# Fitting a minibinder to a BolA family protein

A tyrosine projects from a helix of the BolA family transcriptional regulator of *Vitrella brassicaformis*, partway along a site that also takes in neighboring strands and loops. This protein is our target, and we will follow mutations in an 87-residue minibinder directed against it. Every complex here is a computer model, and every binding outcome is a prediction rather than a measurement.

Target sequence: MGPVYDAIERKLTEELSPTSLEIVDESAGHADHLGMQEEPHKFAGGETHFRIDVTSEMFEGLSRVKRHQLVYKILDEEIKNAIHAISINAQAPE

Starting binder: MLLKYEDVFEFKKKLLSKFADNEDKRAEIEYLFEELFEFLFEESDEADAEEALEFLRLMYRYFKNPIARKILKLMIKMFEEYIKANQ

Here is the predicted structure of the unmutated complex.
């Protein structure tokens, strides 16, 4: 896994203590193909597109916007510096 | 203010029509509306227009990609006008 994926996993685990965490790097489906060395514009590919499914007690009592805000705040550095698109499903446990 | 899935889809179509031959902006519109659809309709067929606007403003605060910021500003304006027209 790449360094952005690793940072997302670490930060969400540390800050949210999730009961469920799934992180999918979707960058390859949007920009890249296997011959990156032969296509310079695609050579700048990276970990830019993610889908995150996270369940945590920290989301209890928060509105949907506040749940997203909490995740964005935790990942502020990655969103500012690397992530172009991020899809979040943030749920409280039953 | 009540929003249905079809209302948001019409907003997407209107915005796409403005950029018929701009592939980068069209791709960004697809991603941002996908995010908005998932946010609003994951658990319901109905959503709150004020909540949609709040979410778009949150994304604008955190996402610095220039294409994304341009599209988000347009989306925010569309939802602001929709809410104002339906007060």
């Amino acid at each position: 896994m790449g360094p952005v994926y690793d940072a997302i996993e670490r930060k969400l685990t540390e800050e949210l203590s999730p009961t469920s965490l799934e992180i999918v790097d979707e960058s390859a489906g949007h920009a890249d193909h296997l011959g990156m060395q032969e296509e310079p514009h695609k050579f700048a590919g990276g970990e830019t597109h993610f889908r995150i499914d996270v369940t945590s007690e920290m989301f209890e009592g928060l509105s949907r916007v506040k749940r997203h805000q909490l995740v964005y705040k935790i990942l502020d550095e990655e969103i500012k510096n690397a992530i172009h698109a991020i899809s979040i499903n943030a749920q409280a446990p039953e | 203010m009540l929003l249905k899935y079809e209302d948001v889809f019409e907003f997407k179509k209107k915005l796409l029509s403005k950029f018929a031959d701009n592939e980068d902006k069209r791709a960004e519109i697809e991603y941002l509306f996908e995010e908005l659809f998932e946010f609003l309709f994951e658990e319901s067929d109905e959503a709150d227009a004020e909540e949609a606007l709040e979410f778009l403003r949150l994304m604008y605060r955190y996402f610095k990609n220039p294409i994304a910021r341009k599209i988000l500003k347009l989306m925010i304006k569309m939802f602001e006008e929709y809410i104002k027209a339906n007060q």

Initially, the binder's third helix and the loop after it surround that tyrosine, Tyr72, with Leu58, Met59, Tyr62 and Phe63. Its second helix reaches the target's Ser87 and Arg64. Each trial modifies the baseline, meaning the best design so far.

## Trial 1: phenylalanine 41 to leucine, glutamate 43 to glutamine, glutamate 54 to phenylalanine

Applied together, these mutations are predicted to be highly detrimental to binding. Beforehand, binder Phe41 only grazes target Arg64, Glu43 has no stable partner, and Glu54 rests against target Val65. Afterward, the complex cannot be modeled reliably, so we can neither inspect new contacts nor blame one mutation. The baseline stays.

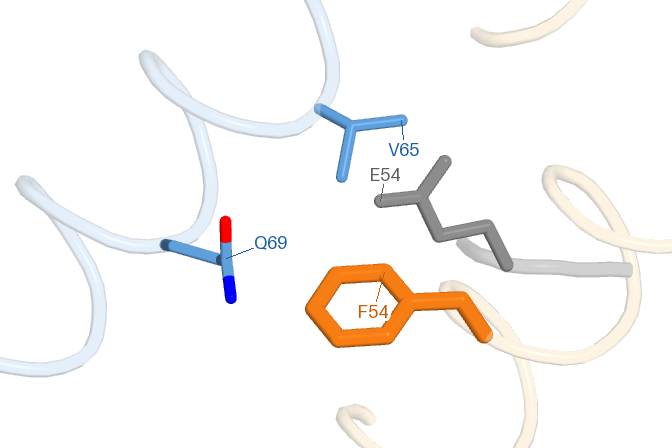
Glutamate 54 to phenylalanine near target Val65 and Gln69, with the old side chain in gray, the new one in orange and target residues in blue. Each close-up shows one of several predicted models, with close polar atoms joined by dashes; the text counts only contacts that most of the models share.

## Trial 2: glutamate 43 to tyrosine

Put simply, this binder is expected to stick about as tightly as before. The new tyrosine reaches from a loop to hydrogen bond with target Asn89 and Gln91, where glutamate had no lasting contact. Meanwhile, binder Tyr31 loses its hydrogen bond to target His30. Extra bonds in one place need not improve the whole interface, and the mutation is dropped.

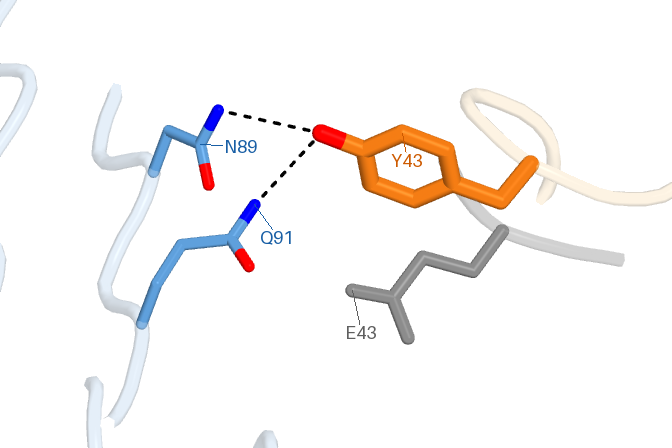
Glutamate 43 to tyrosine, beside target Asn89 and Gln91.

## Trial 3: asparagine 65 to arginine

When this mutation is applied, modeled binding strengthens greatly. In the loop after the third helix, asparagine both packs against and hydrogen bonds to target His84. Arginine keeps only the packing, while binder Glu43 gains a hydrogen bond to target Gln91. Arginine offers a longer side chain and a positive charge, but these contacts do not explain so large a gain. Arg65 joins the baseline.

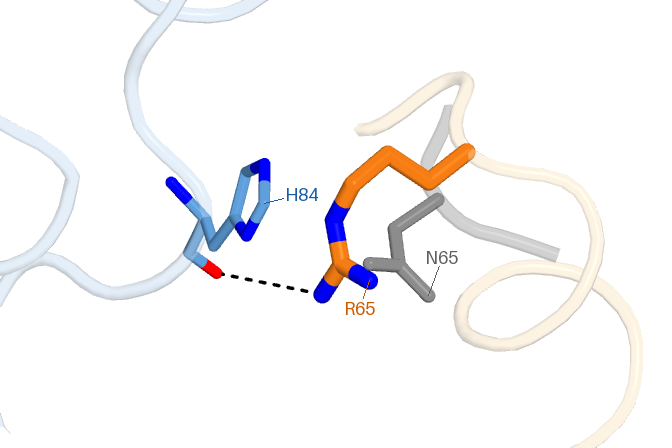
Asparagine 65 to arginine, beside target His84.

## Trial 4: tyrosine 5 to lysine

With this mutation, predicted affinity is essentially preserved. Position 5 lies in the binder's first helix, and neither residue makes steady contact with the target, which probably explains why such different chemistry matters so little. We keep Tyr5.

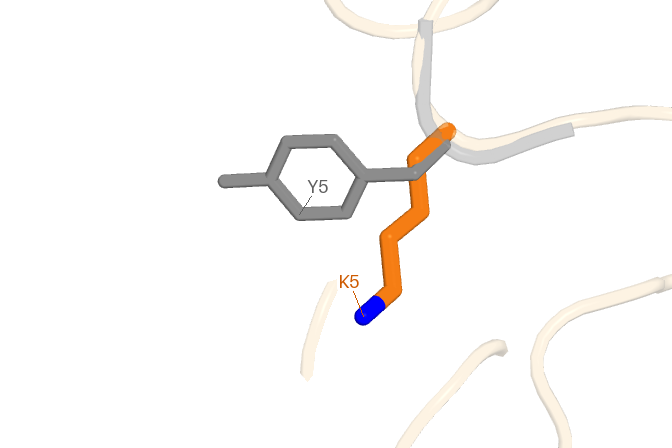
Tyrosine 5 to lysine, with no target residue near enough to draw.

## Trial 5: tyrosine 62 to alanine

Compared with the baseline, this mutation is predicted to reduce affinity sharply. From the third helix, Tyr62 lies across target Tyr72, Lys73 and Asp76. Alanine's methyl group reaches only Tyr72, and the bond between binder Glu43 and target Gln91 also disappears. The likely lesson is that this stretch of target helix needs a broad side chain to cover it. Tyr62 stays.

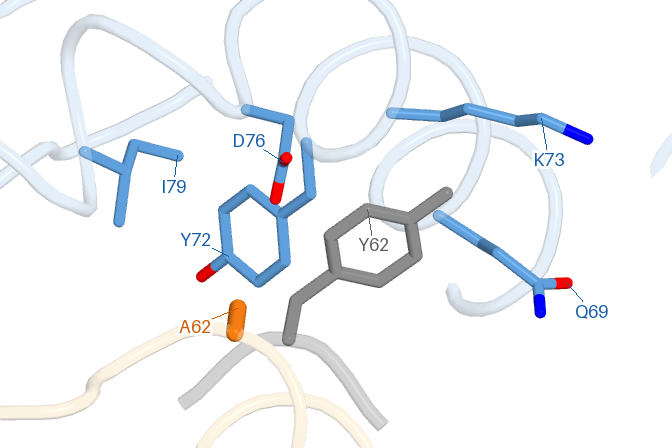
Tyrosine 62 to alanine, facing target Gln69, Tyr72, Lys73, Asp76 and Ile79.

## Trial 6: tyrosine 31 to aspartate

This mutation is predicted to be beneficial for binding. In the current baseline, Tyr31 of the second helix packs against target Ala85. Aspartate retains that contact and adds packing and a hydrogen bond with His49, on a target strand. A short carboxylate is a good acceptor for a histidine's hydrogen, which plausibly outweighs the loss of contact between binder Phe63 and target Ile86. Asp31 is carried forward alongside Arg65.

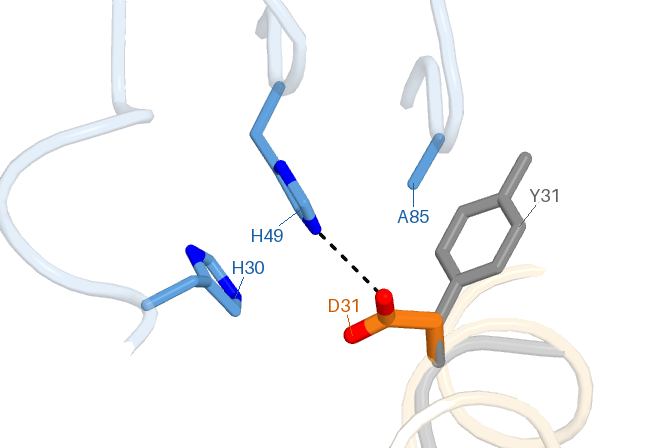
Tyrosine 31 to aspartate near target His30, His49 and Ala85, with the old binder superimposed on the new pose.

## Trial 7: aspartate 45 to asparagine

The mutated binder should hold the target much as before, according to the prediction. This swap removes a negative charge from a loop while keeping the side chain's size. Neither version has a consistent partner on the target, and the baseline is unchanged.

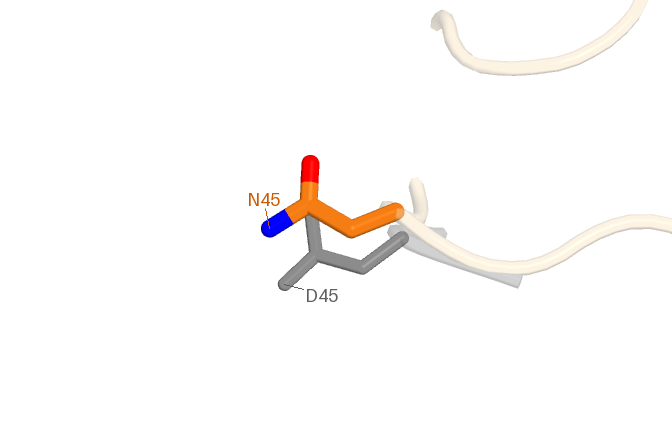
Aspartate 45 to asparagine, with no target residue within drawing range.

## Trial 8: glutamate 43 to asparagine

Once this mutation is made, computed binding persists nearly unchanged. Glu43 now only brushes target Gln91, and the shorter asparagine makes no steady contact. Binder Asp31 and Glu35 also stop packing against target Ala85, at no evident cost. Together with the tyrosine trial, this suggests that position 43 is permissive. Glu43 remains.

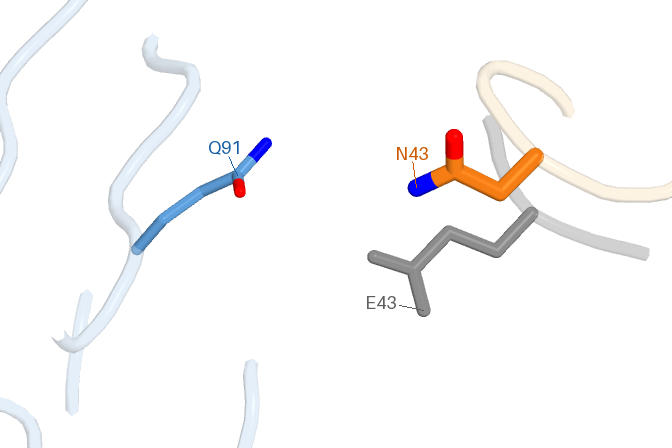
Glutamate 43 to asparagine, near target Gln91.

## Trial 9: glutamate 38 to valine

Here, modeled affinity holds roughly level. Glu38, in the second helix, forms a salt bridge with target Arg51 and a hydrogen bond with Ser87. Valine can make neither and simply packs against Ser87. Exposed polar pairs compete with water, so these may be worth little more than the packing that replaces them. We retain Glu38.

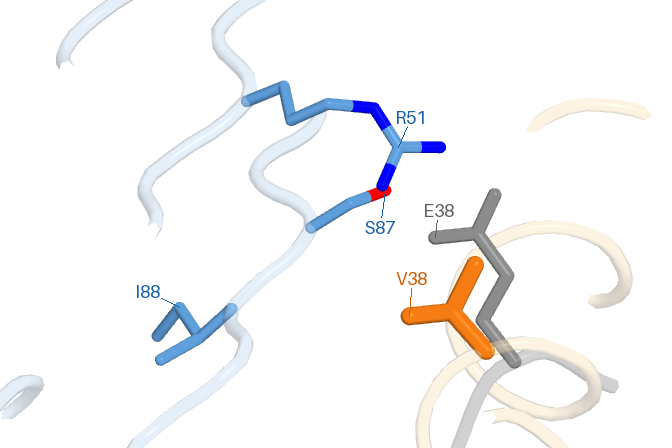
Glutamate 38 to valine, opposite target Arg51, Ser87 and Ile88.

## Trial 10: aspartate 31 to glutamate, glutamate 38 to threonine, phenylalanine 63 to tyrosine

Relative to the baseline, this combination is predicted to reduce affinity. Glu31 keeps its contacts with target His49 and adds a hydrogen bond to His30, but leaves Ala85. Thr38 gives up the bonds to target Arg51 and Ser87, only skimming Ser87 and Ile88. Loop residue Tyr63 still packs against target Tyr72 and Ile79, but trades His84 packing for a hydrogen bond to the Ile86 backbone.

Elsewhere, binder Arg65 bonds to the target's His84 backbone, while binder Glu35 and Lys64 lose target Ala85 and Lys80, respectively. The new bonds may not repay the lost packing, though no single mutation can be blamed. All three are discarded.

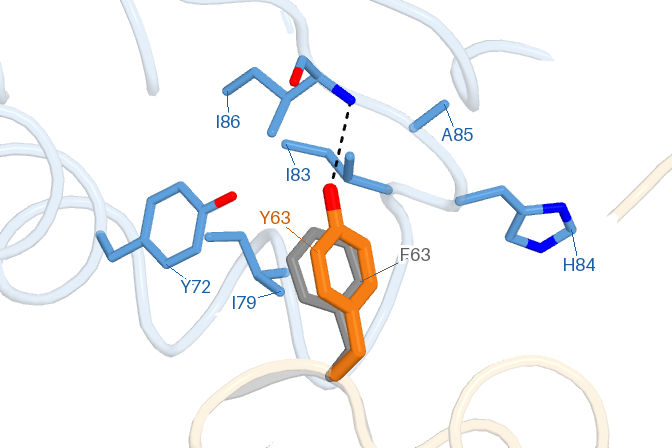
Phenylalanine 63 to tyrosine, among target Tyr72, Ile79, Ile83, His84, Ala85 and Ile86.

## Trial 11: tyrosine 62 to phenylalanine

This mutation is predicted to be about neutral for binding. Phenylalanine covers the same target residues as tyrosine: Tyr72, Lys73 and Asp76. Set beside the alanine result, this suggests that the ring does the work and the hydroxyl is dispensable. The baseline keeps tyrosine.

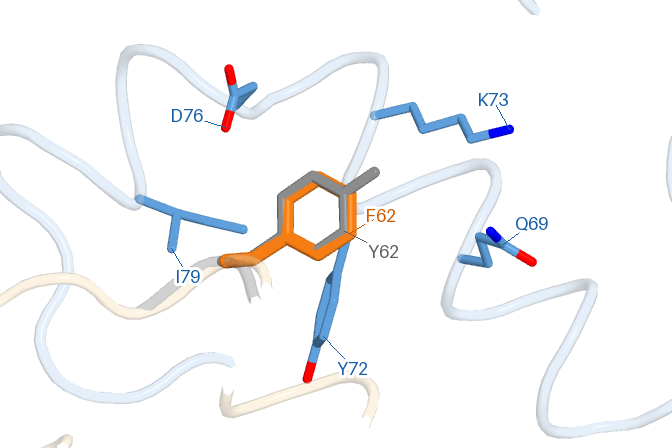
Tyrosine 62 to phenylalanine, against target Gln69, Tyr72, Lys73, Asp76 and Ile79.

## Trial 12: glutamate 38 to valine, glutamate 42 to glycine, tyrosine 62 to lysine

Together, these mutations are expected to make the binder stick less tightly. Val38 replaces glutamate's polar bonds with packing against target Arg51, Ser87, Ile88 and Asn89. Loop residue Gly42 preserves a hydrogen bond to Asn89, using its backbone. Lys62 touches target Tyr72 and Ile79 and forms a salt bridge with Asp76, but leaves Lys73.

Elsewhere, binder Asp24 meets target Leu34, and binder Glu28 and Asp31 bond to target His84. However, binder Glu35, Met59 and Lys64 lose contacts with the target's Ile86 backbone, Tyr72 and Lys80, respectively. Since Val38 alone was neutral, suspicion falls on the missing ring or glycine's flexibility, which this trial cannot separate. The baseline stands.

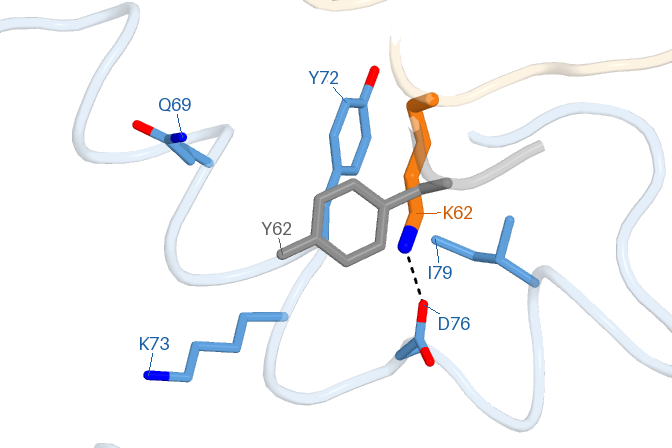
Tyrosine 62 to lysine, near target Gln69, Tyr72, Lys73, Asp76 and Ile79.

## Trial 13: aspartate 31 to phenylalanine

When this mutation is applied, the modeled interaction weakens. Phenylalanine packs against target Ala85 but loses both contacts with His49, much like the earlier tyrosine. Binder Glu35 shifts from target Ala85 to Ser87 and loses its bond to the Ile86 backbone, while binder Arg65 gains one to the target's His84 backbone. The result supports the inference that a small acceptor suits this position better than a ring. Asp31 stays.

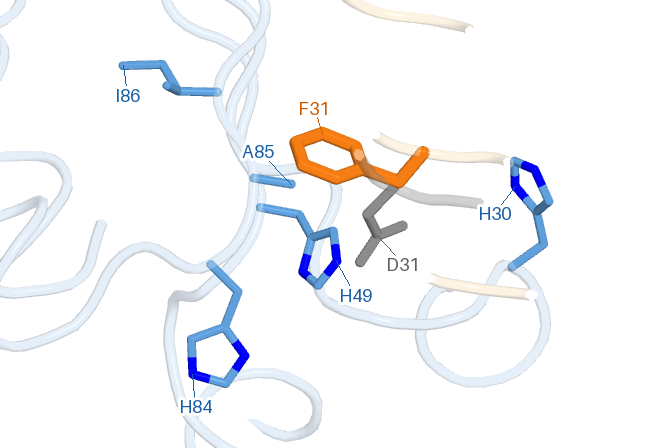
Aspartate 31 to phenylalanine, near target His30, His49, His84, Ala85 and Ile86.

## Trial 14: glutamate 34 to lysine, glutamate 35 to methionine, glutamate 46 to proline

With these mutations, predicted affinity climbs. In the second helix, Glu34 had only a glancing contact with target His30, whereas Lys34 hydrogen bonds to Ser87 despite lying near the likewise positive Arg51. Met35 forfeits glutamate's bond to the target's Ile86 backbone but keeps the packing against Ala85 and Ile86, nonpolar residues that plausibly prefer an uncharged neighbor. Pro46, like the glutamate before it, has no steady target contact, although it could stiffen its loop. Credit belongs to the group, and all three enter the baseline.

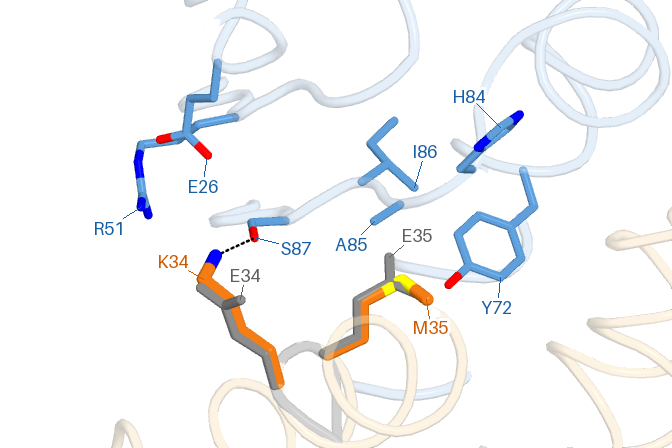
Glutamate 35 to methionine and glutamate 34 to lysine, with target Glu26, Arg51, Tyr72, His84, Ala85, Ile86 and Ser87.

## Trial 15: aspartate 31 to phenylalanine, glutamate 51 to tryptophan, tyrosine 62 to histidine

Against the baseline, this set is predicted to lower affinity substantially. Phe31 packs against target His49 and Ala85 but cannot supply aspartate's hydrogen bond. In the third helix, Trp51 abandons the salt bridge to target Arg64 and finds no replacement. His62 touches target Tyr72 and hydrogen bonds to Asp76, but no longer packs against Lys73 or Asp76.

Binder Phe63 also loses target His84, while binder Arg65 gains a bond to that residue's backbone. Phe31 was unfavorable alone, but each mutation's share here is unknown. None is kept.

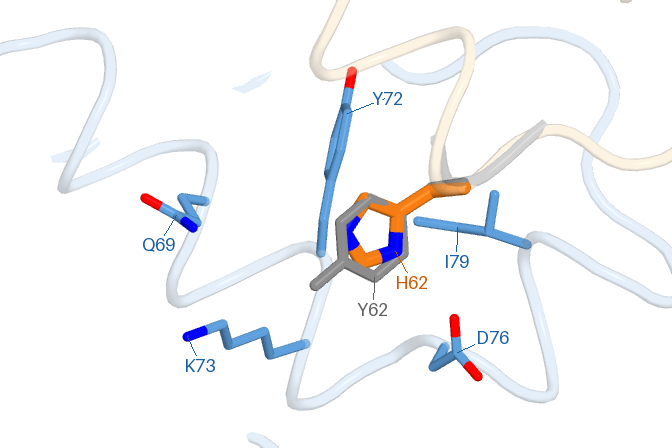
Tyrosine 62 to histidine, beside target Gln69, Tyr72, Lys73, Asp76 and Ile79.

## Trial 16: phenylalanine 55 to leucine

Applied to this binder, the mutation is predicted to be roughly neutral for binding. Both side chains pack from the third helix against target His68, so a nonpolar group seems sufficient without a ring. Binder Leu40 loses its backbone hydrogen bond to target Arg64, with no apparent penalty. Phe55 is retained.

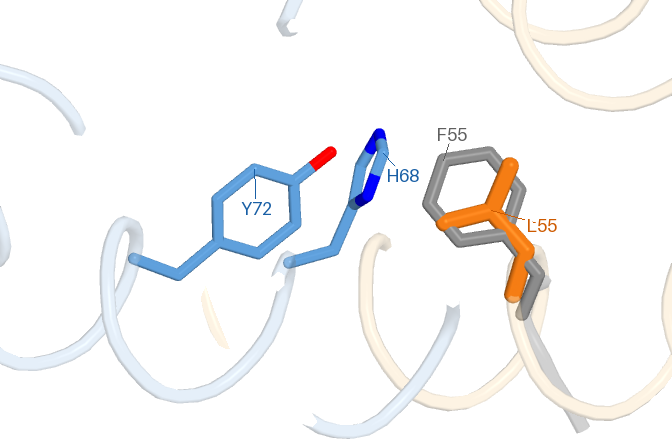
Phenylalanine 55 to leucine, next to target His68 and Tyr72.

## What this target wants from a binder

The best design overall comes from trial 14 and carries Asp31, Lys34, Met35, Pro46 and Arg65. Its interface is modeled with confidence, and it is predicted to bind far better than the starting design.

Final binder: MLLKYEDVFEFKKKLLSKFADNEDKRAEIEDLFKMLFEFLFEESDPADAEEALEFLRLMYRYFKRPIARKILKLMIKMFEEYIKANQ

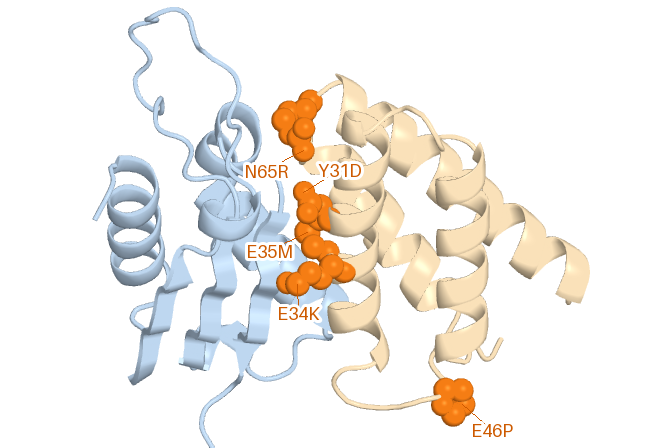
The whole final complex, with the target in pale blue, the binder in pale orange and side chains that differ from the start as orange spheres.

Along the target's helix, the predictions favor broad nonpolar coverage. Binder Phe39, Phe55, Leu58, Met59, Tyr62 and Phe63 cover the surface around target His68 and Tyr72. Tyrosine or phenylalanine suits position 62, while leucine suffices at 55. Binder Glu51 and the backbones of residues 39 and 40 engage target Arg64, although their individual value is not established.

Around the target's strands and adjoining loop, the predictions favor aspartate at binder position 31, facing His49, and arginine at 65, against His84. Lys34 and Met35, beside target Ala85, Ile86 and Ser87, are favored as a set with Pro46. Binder positions 5, 38, 43 and 45 tolerate the single mutations tried.

The predictions argue against shrinking position 62 to alanine or placing an aromatic ring at 31. They also caution against trading established packing for extra hydrogen bonds or salt bridges, since new polar contacts appear in several designs whose predicted binding is no better, or worse.